Mutating a minibinder against Gluconacetobacter acyl carrier protein

The target was acyl carrier protein from Gluconacetobacter.

Target sequence: MREAAVSSRIAKRVRRIVAVQVGCERRAISLTDRIDELGLGNIDRLEIVLDCQRRFGVRVDGEFAWVTVADIIAAVRHGLDYQELEAA

Starting binder sequence: MTEAEKALEEGLRILEEASKDVLENGGDFSDEEREELKELMREVGKATSDEETYKEFARYYEVIMDYIRANQ

In silico complex, binder last:
């Protein structure tokens, strides 16, 4: 299984979700971008959570503590890992 | 308790009641009432600054927004 390819697809989709909230192109979103410096408040974080849950089919939380876009990707990955464990 | 804290608590109370109505009764909100709820959620979301309050708000937000999206 190509874990790097899966992680790359997750990152691309998350960057797209974030870009929609910001109102920019996906390629303008970097994993190291700070969420607060992108102008995203509590509602935006929550909308990102809901979008991620719908698009990946997972539960996501911890968004209050997110600092960067990479934190969002990690939260989605944790949700996918948890869902896989429950299915087993 | 400050005026801002009182407003936040009142907003959370209203959202809690709305969320219960959705879950228990299916939500019978008019178009105008749904817009008012969205505006209130924006105001409460901006006022929320601590994690426990945020988590409470997030629970109500998810229930109410799922209802609103289903009734567009």
């Amino acid at each position: 299984m190509r874990e790097a390819a899966v992680s790359s697809r997750i990152a691309k989709r998350v960057r797209r979700i974030v870009a929609v909230q910001v109102g920019c192109e996906r390629r303008a979103i970097s994993l190291t971008d700070r969420i607060d410096e992108l102008g995203l408040g509590n509602i935006d974080r929550l909308e990102i959570v809901l979008d991620c849950q719908r698009r990946f089919g997972v539960r996501v939380d911890g968004e209050f503590a997110w600092v960067t876009v990479a934190d969002i990707i990690a939260a989605v990955r944790h949700g996918l890992d948890y869902q896989e464990l429950e299915a087993a | 308790m400050t005026e801002a804290e009182k407003a936040l608590e009142e907003g959370l109370r209203i959202l809690e009641e709305a969320s219960k109505d959705v879950l228990e009764n299916g939500g019978d909100f008019s178009d105008e009432e749904r817009e008012e709820l969205k505006e209130l959620m924006r105001e409460v979301g901006k006022a929320t600054s601590d994690e426990e309050t945020y988590k409470e708000f997030a629970r109500y937000y998810e229930v109410i927004m799922d209802y609103i999206r289903a009734n567009q």

All structures and binding effects described here were computed, not measured, and may be mistaken.

Round 1. Y54H/F57M changed two aromatic residues on the binder's third helix. Y54 lay against target N42, E63 and F64 and hydrogen-bonded to E63, while F57 rested on target I43 and L46. Once these mutations were made, the predicted interaction was severely undermined, and the starting binder remained the working design. No reliable binding mode emerged. A smaller, more polar ring and a flexible chain may have covered this largely hydrophobic patch poorly.

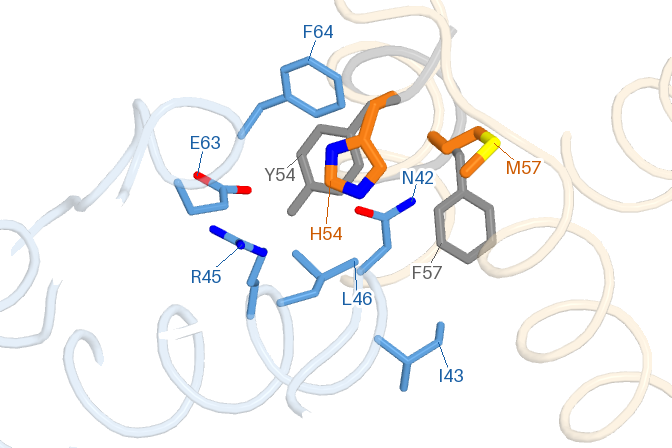
Y54H/F57M overlaid on the earlier pose near target N42, I43, L46, E63 and F64, with old side chains gray, new ones orange and target residues blue. The close-ups each come from a single predicted structure, whose polar contacts are dashed; the text goes by what most predictions agree on, which may be fewer bonds.

Round 2. G45S/Y54F altered binder G45, whose backbone in the second helix hydrogen-bonded to target N42, and removed the hydroxyl from Y54, the partner of target E63. Carrying this pair, the binder was predicted to bind far worse than the working design, which was kept. The model could not place it with confidence. Serine might have disturbed the close approach to N42, but this round alone could not separate the mutations.

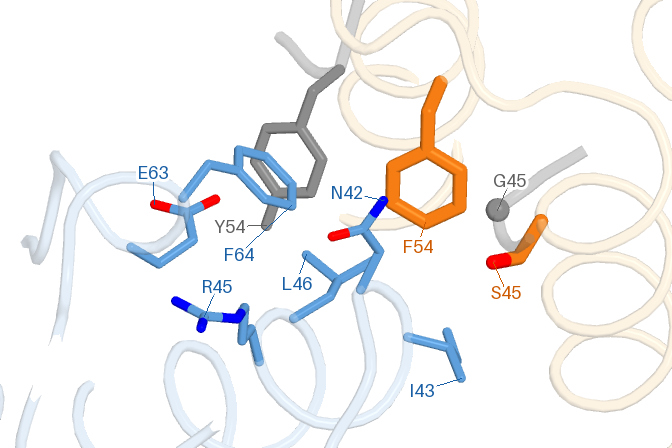
G45S/Y54F near target N42, I43, L46, E63 and F64.

Round 3. L23R/Y54F paired the same change at Y54 with one at L23, a first-helix residue without lasting target contact. With these mutations, predicted affinity rose, and the variant became the working design. R23 stayed clear of the target. F54 gave up the hydrogen bond but still lay against target N42, E63 and F64, and added L46. Hydrophobic packing therefore seemed to matter more than the hydroxyl, although R23 may have contributed. The result also pointed to G45S as the likelier problem in round 2.

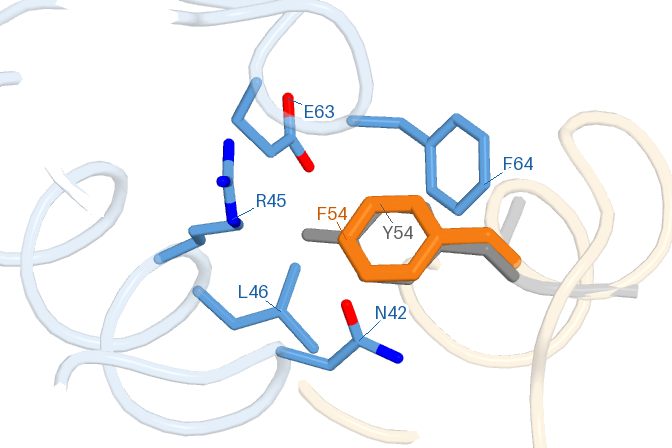
Y54F among target N42, R45, L46, E63 and F64.

Round 4. T48Y/A58E replaced binder T48, a loop residue whose backbone bonded to target N42, and A58, which sat on target L46. When edited this way, the binder was expected to bind much less strongly, and the variant was dropped. Its position on the target was uncertain. Glutamate plausibly brought unwelcome charge beside hydrophobic L46 and acidic E63, and the bulky tyrosine may also have disturbed the loop.

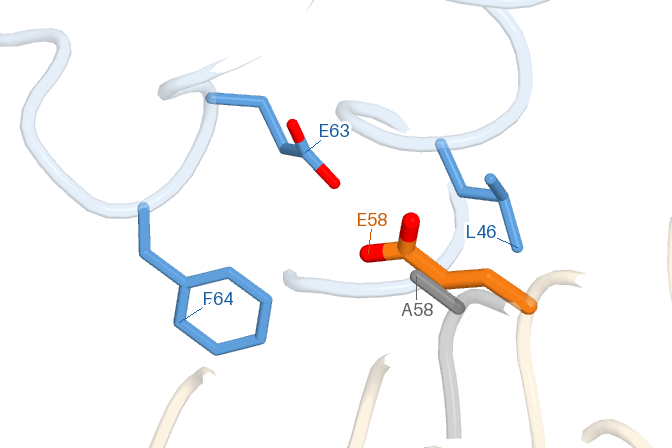
A58E beside target L46, E63 and F64.

Round 5. M41G/Y61K changed binder M41, which only grazed target I43, and Y61, which spread across target I43, L46, E47 and L50 and hydrogen-bonded to E47. In silico, affinity declined sharply relative to the working design, so neither mutation was kept. No dependable complex was found. Lysine could in principle pair with E47 but probably could not replace the ring's broad packing, and glycine may have loosened the second helix.

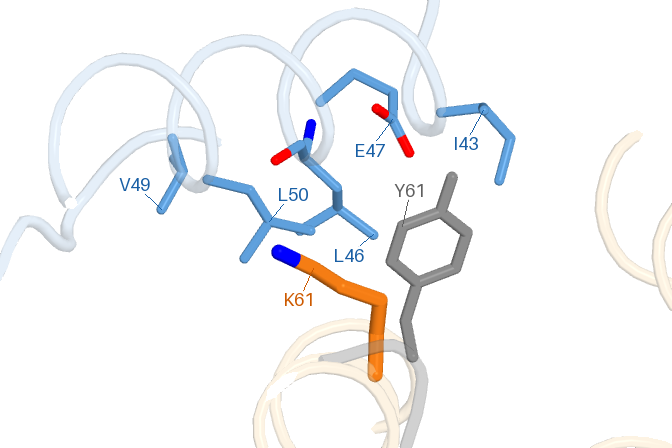
Y61K overlaid on the earlier pose near target I43, L46, E47 and L50.

Round 6. S49T/D66E enlarged binder S49, a loop residue brushing target F64, and D66, a third-helix residue with no persistent target contact. This variant's predicted binding was stronger than that of the working design, which it replaced. T49 still only brushed F64, whereas E66 formed a salt bridge with target R54. Glutamate's extra methylene probably brought the charge within reach, although the two mutations were not tested separately.

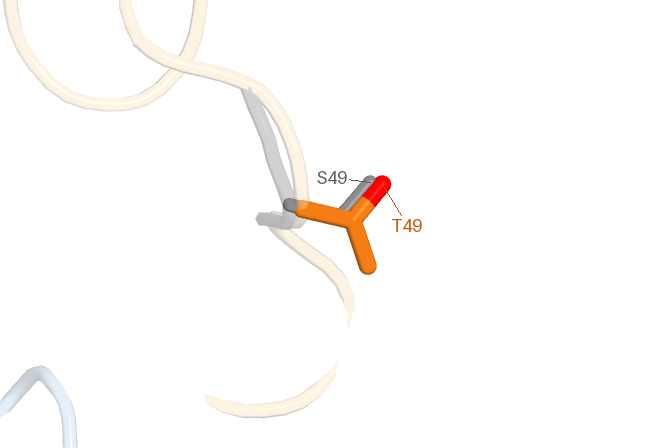
S49T, with no target residue close enough to be drawn.

Round 7. E51D/Y61T shortened binder E51, which leaned on target F64, and Y61, which covered target I43, L46, E47 and L50. Once both changes were made, the modelled interaction was greatly weakened, and the working design stood. The variant had no trustworthy placement. Threonine retained a hydroxyl but likely lacked the reach and surface of tyrosine, while aspartate offered less carbon chain to lay against F64.

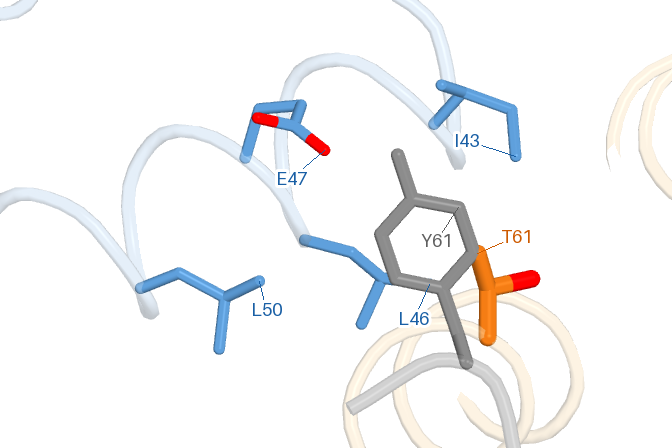
Y61T overlaid on the earlier pose near target I43, L46, E47 and L50.

Round 8. F54Q/A58V replaced the binder ring nestled among target N42, L46, E63 and F64, together with A58, now only lightly touching L46 and E63. Carrying these mutations, the binder was predicted to bind much worse, and they were discarded. The binding mode was unresolved. Like histidine in round 1, glutamine may have been too polar for this site, and branched valine may have crowded the space beside it.

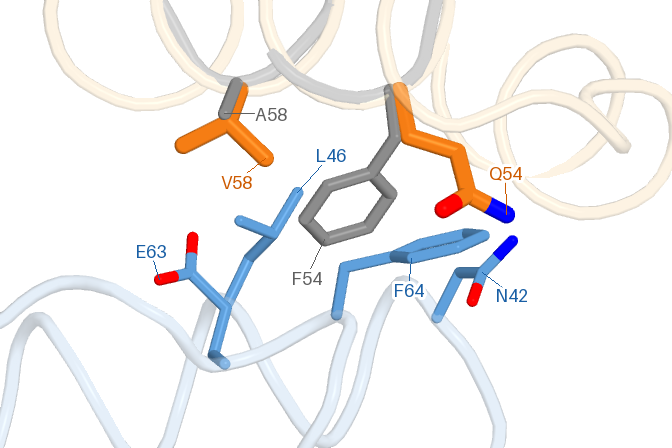
F54Q/A58V overlaid on the earlier pose near target N42, L46, E63 and F64.

Round 9. E51L/E66D made binder E51, the neighbor of target F64, hydrophobic and shortened E66, the partner of target R54. With this pair, computed affinity fell steeply, leaving the working design unchanged. No convincing complex was obtained. Earlier designs had docked with D66, so suspicion fell more on leucine or on the combination. The known contacts did not explain why leucine would suit F64 poorly.

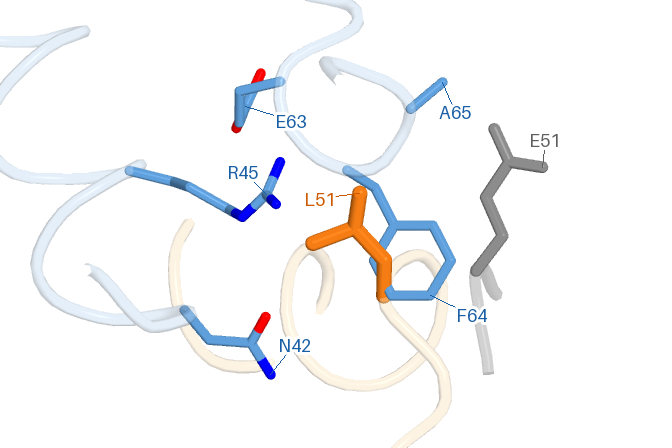
E51L overlaid on the earlier pose near target N42, R45, E63 and F64.

Round 10. E62Q/M65Y changed two residues farther along the third helix. Binder E62 rested on target L50, hydrogen-bonded to Q53 and formed a salt bridge with R59, while M65 skimmed target E47 and L50. Edited in this way, the binder was expected to bind far less strongly, and the variant was set aside. Its docking was uncertain. Neutral glutamine could not preserve the salt bridge, and tyrosine may have been too bulky beside L50.

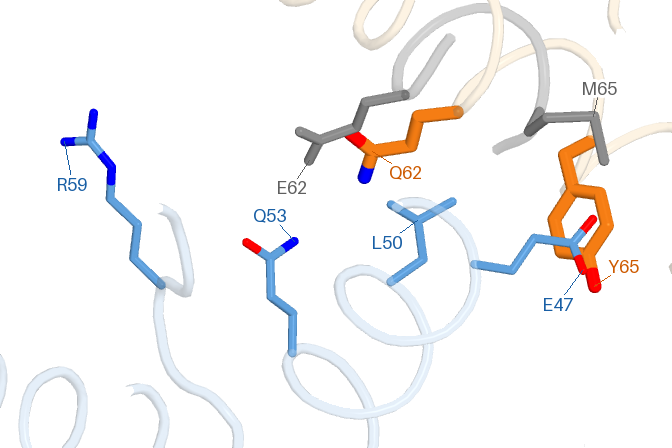
E62Q/M65Y near target E47, L50, Q53 and R59.

Round 11. Y61I/M65K exchanged the binder tyrosine lying over target I43, L46, E47 and L50, and the methionine at the edge of that patch. In silico, affinity dropped far below that of the working design, which was retained. No credible pose was available. Hydrophobicity alone may not have sufficed at position 61, since isoleucine had neither a flat ring nor a hydroxyl for E47, though the lysine could have shared the blame.

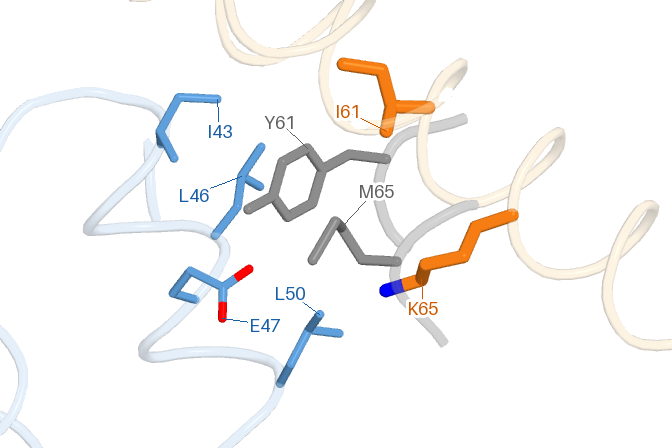
Y61I/M65K overlaid on the earlier pose near target I43, L46, E47 and L50.

Round 12. Y61Q/E62D changed binder Y61, hydrogen-bonded to target E47, and E62, linked to target Q53 and R59. Both had rested on target L50. Predicted binding for this variant was much weaker than for the working design, and it was not pursued. The model found no clear arrangement. Glutamine likely lost the ring's packing, and aspartate kept the charge but may have fallen short of R59.

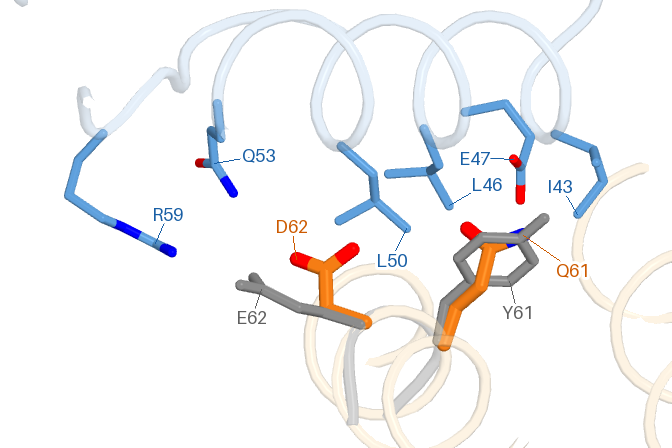
Y61Q/E62D overlaid on the earlier pose near target I43, L46, E47, L50, Q53 and R59.

Round 13. G11A/T48I changed binder G11, in the first helix and without regular target contact, and T48, whose backbone bonded to target N42. Once they were made, the predicted interaction was strengthened, and this became the working design. I48 kept the backbone bond and A11 stayed off the interface, so contacts did not explain the gain. Alanine may have stabilized its helix, or isoleucine may have steadied the loop.

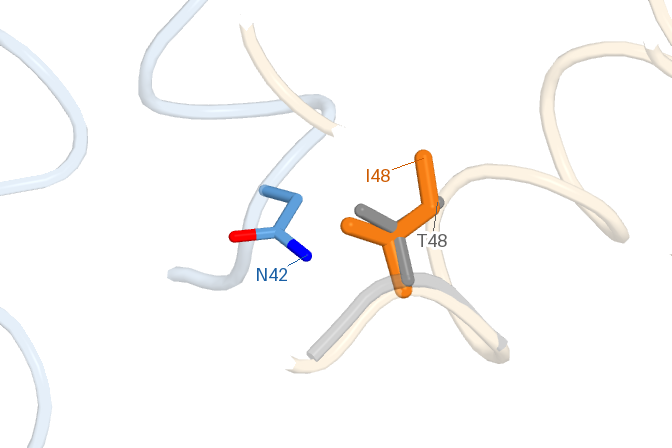
T48I beside target N42.

Round 14. D50S/M65R replaced binder D50, a loop residue grazing target F64, and M65, which skimmed target E47 and L50. Carrying them, the binder was predicted to bind worse, and the working design was kept. S50 still grazed F64. R65 formed a salt bridge with E47 and lay against L50, and binder A58 settled onto target L46. However, binder I48 lost its bond to N42, and E62 lost its links to Q53 and R59. These losses apparently outweighed the gains.

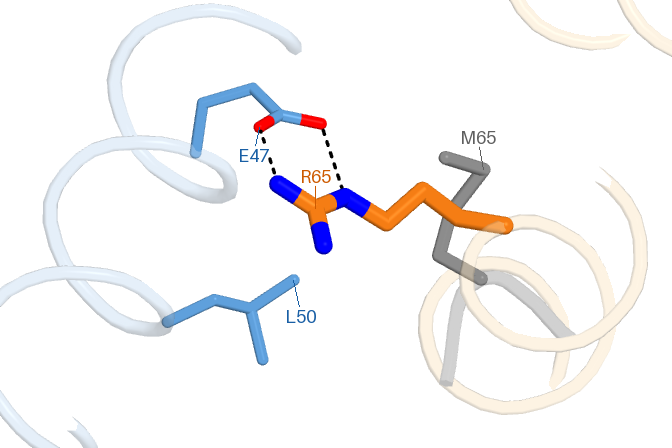
M65R beside target E47 and L50.

Round 15. E35K/M65R combined the same replacement of M65, near target E47 and L50, with a charge reversal at binder E35, a second-helix residue without stable target contact. With this pair, predicted affinity fell sharply, and neither mutation was adopted. K35 stayed off the interface. R65 formed salt bridges with target E47 and D51 and rested on L50, but approached positively charged target R54. Binder A58 again settled onto L46, while E62 lost its bond to Q53. Repulsion may have contributed, but the contacts did not fully explain so large a drop.

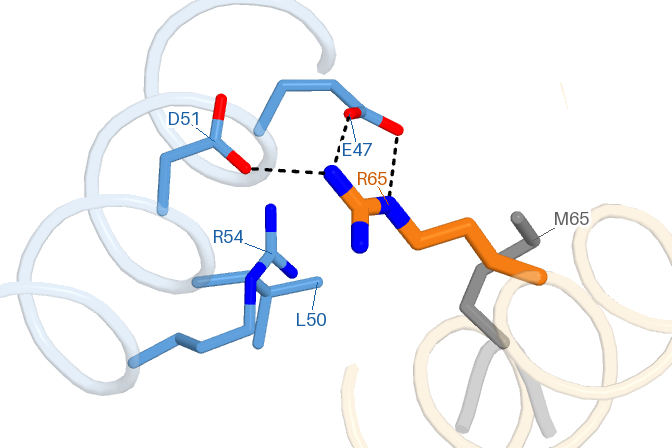
M65R among target E47, L50, D51 and R54.

Round 16. D21E/D50S changed binder D21, in the first helix and away from the target, and D50, at the fringe of target F64. Edited this way, the binder was expected to bind about as strongly, so the working design stayed. E21 gained no lasting contact, and S50 still grazed F64. As in round 14, I48 lost its backbone bond to target N42, suggesting that D50 helped shape the loop, though here the loss carried no evident cost.

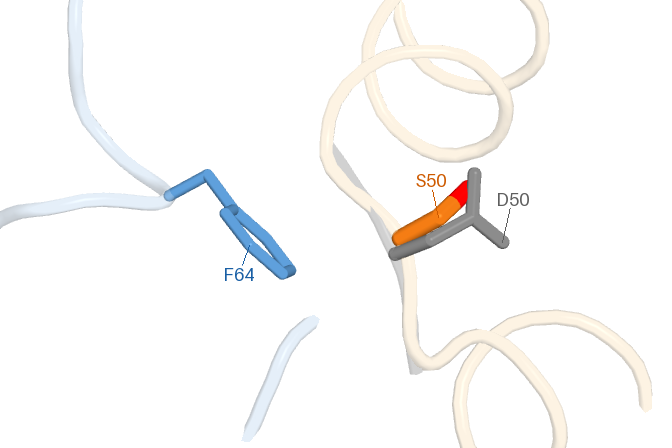
D50S near target F64.

Round 17. G45A/M65R added a methyl group at binder G45, the backbone partner of target N42, and again replaced M65 beside target E47 and L50. In silico, affinity was on par with the working design, which was retained. A45 preserved the N42 bond and added packing against target I43, so glycine was not essential. R65 lay against E47 and L50 and formed a salt bridge with E47. The new contacts brought no net benefit, perhaps because gains at one position offset costs at the other.

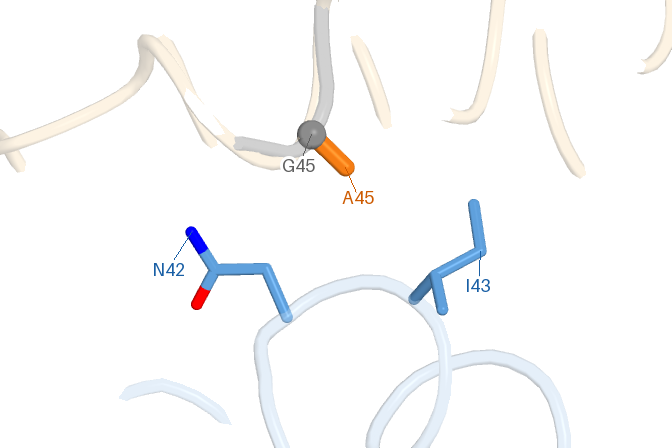
G45A beside target N42 and I43.

The best design was the one from round 13. It carried G11A/L23R/T48I/S49T/Y54F/D66E and was predicted to bind far better than the starting binder, with a confidently modelled interface.

Final binder sequence: MTEAEKALEEALRILEEASKDVRENGGDFSDEEREELKELMREVGKAITDEETFKEFARYYEVIMEYIRANQ

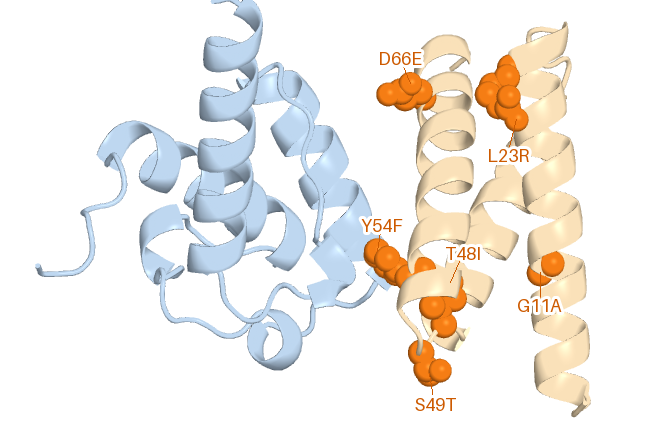
The final complex, with the target pale blue, the binder pale orange and side chains that differ from the start shown as orange spheres.

The predictions favored an aromatic core on the binder's third helix: F54 against target N42, L46, E63 and F64, F57 against I43 and L46, and Y61 across I43, L46, E47 and L50, with a hydrogen bond to E47. Position 54 accepted tyrosine or phenylalanine. Every variant that traded one of these rings for a polar or aliphatic residue fared far worse, although each also carried a second mutation.

Around that core, the predictions favored long charged side chains, with binder E62 reaching target Q53 and R59, R69 pairing with target E47 despite lying close to target R54, and E51 resting on target F64. E66 was also carried forward, though its salt bridge to R54 was not among the final design's main contacts. The backbones of binder residues 45 and 48 held target N42, with glycine or alanine suiting the former and threonine or isoleucine the latter.

The predictions argued against variants that put serine at binder position 45, enlarged A58, or shortened or neutralized E51 or E62. Arginine at position 65 consistently made a salt bridge to target E47, yet no variant carrying it improved predicted binding.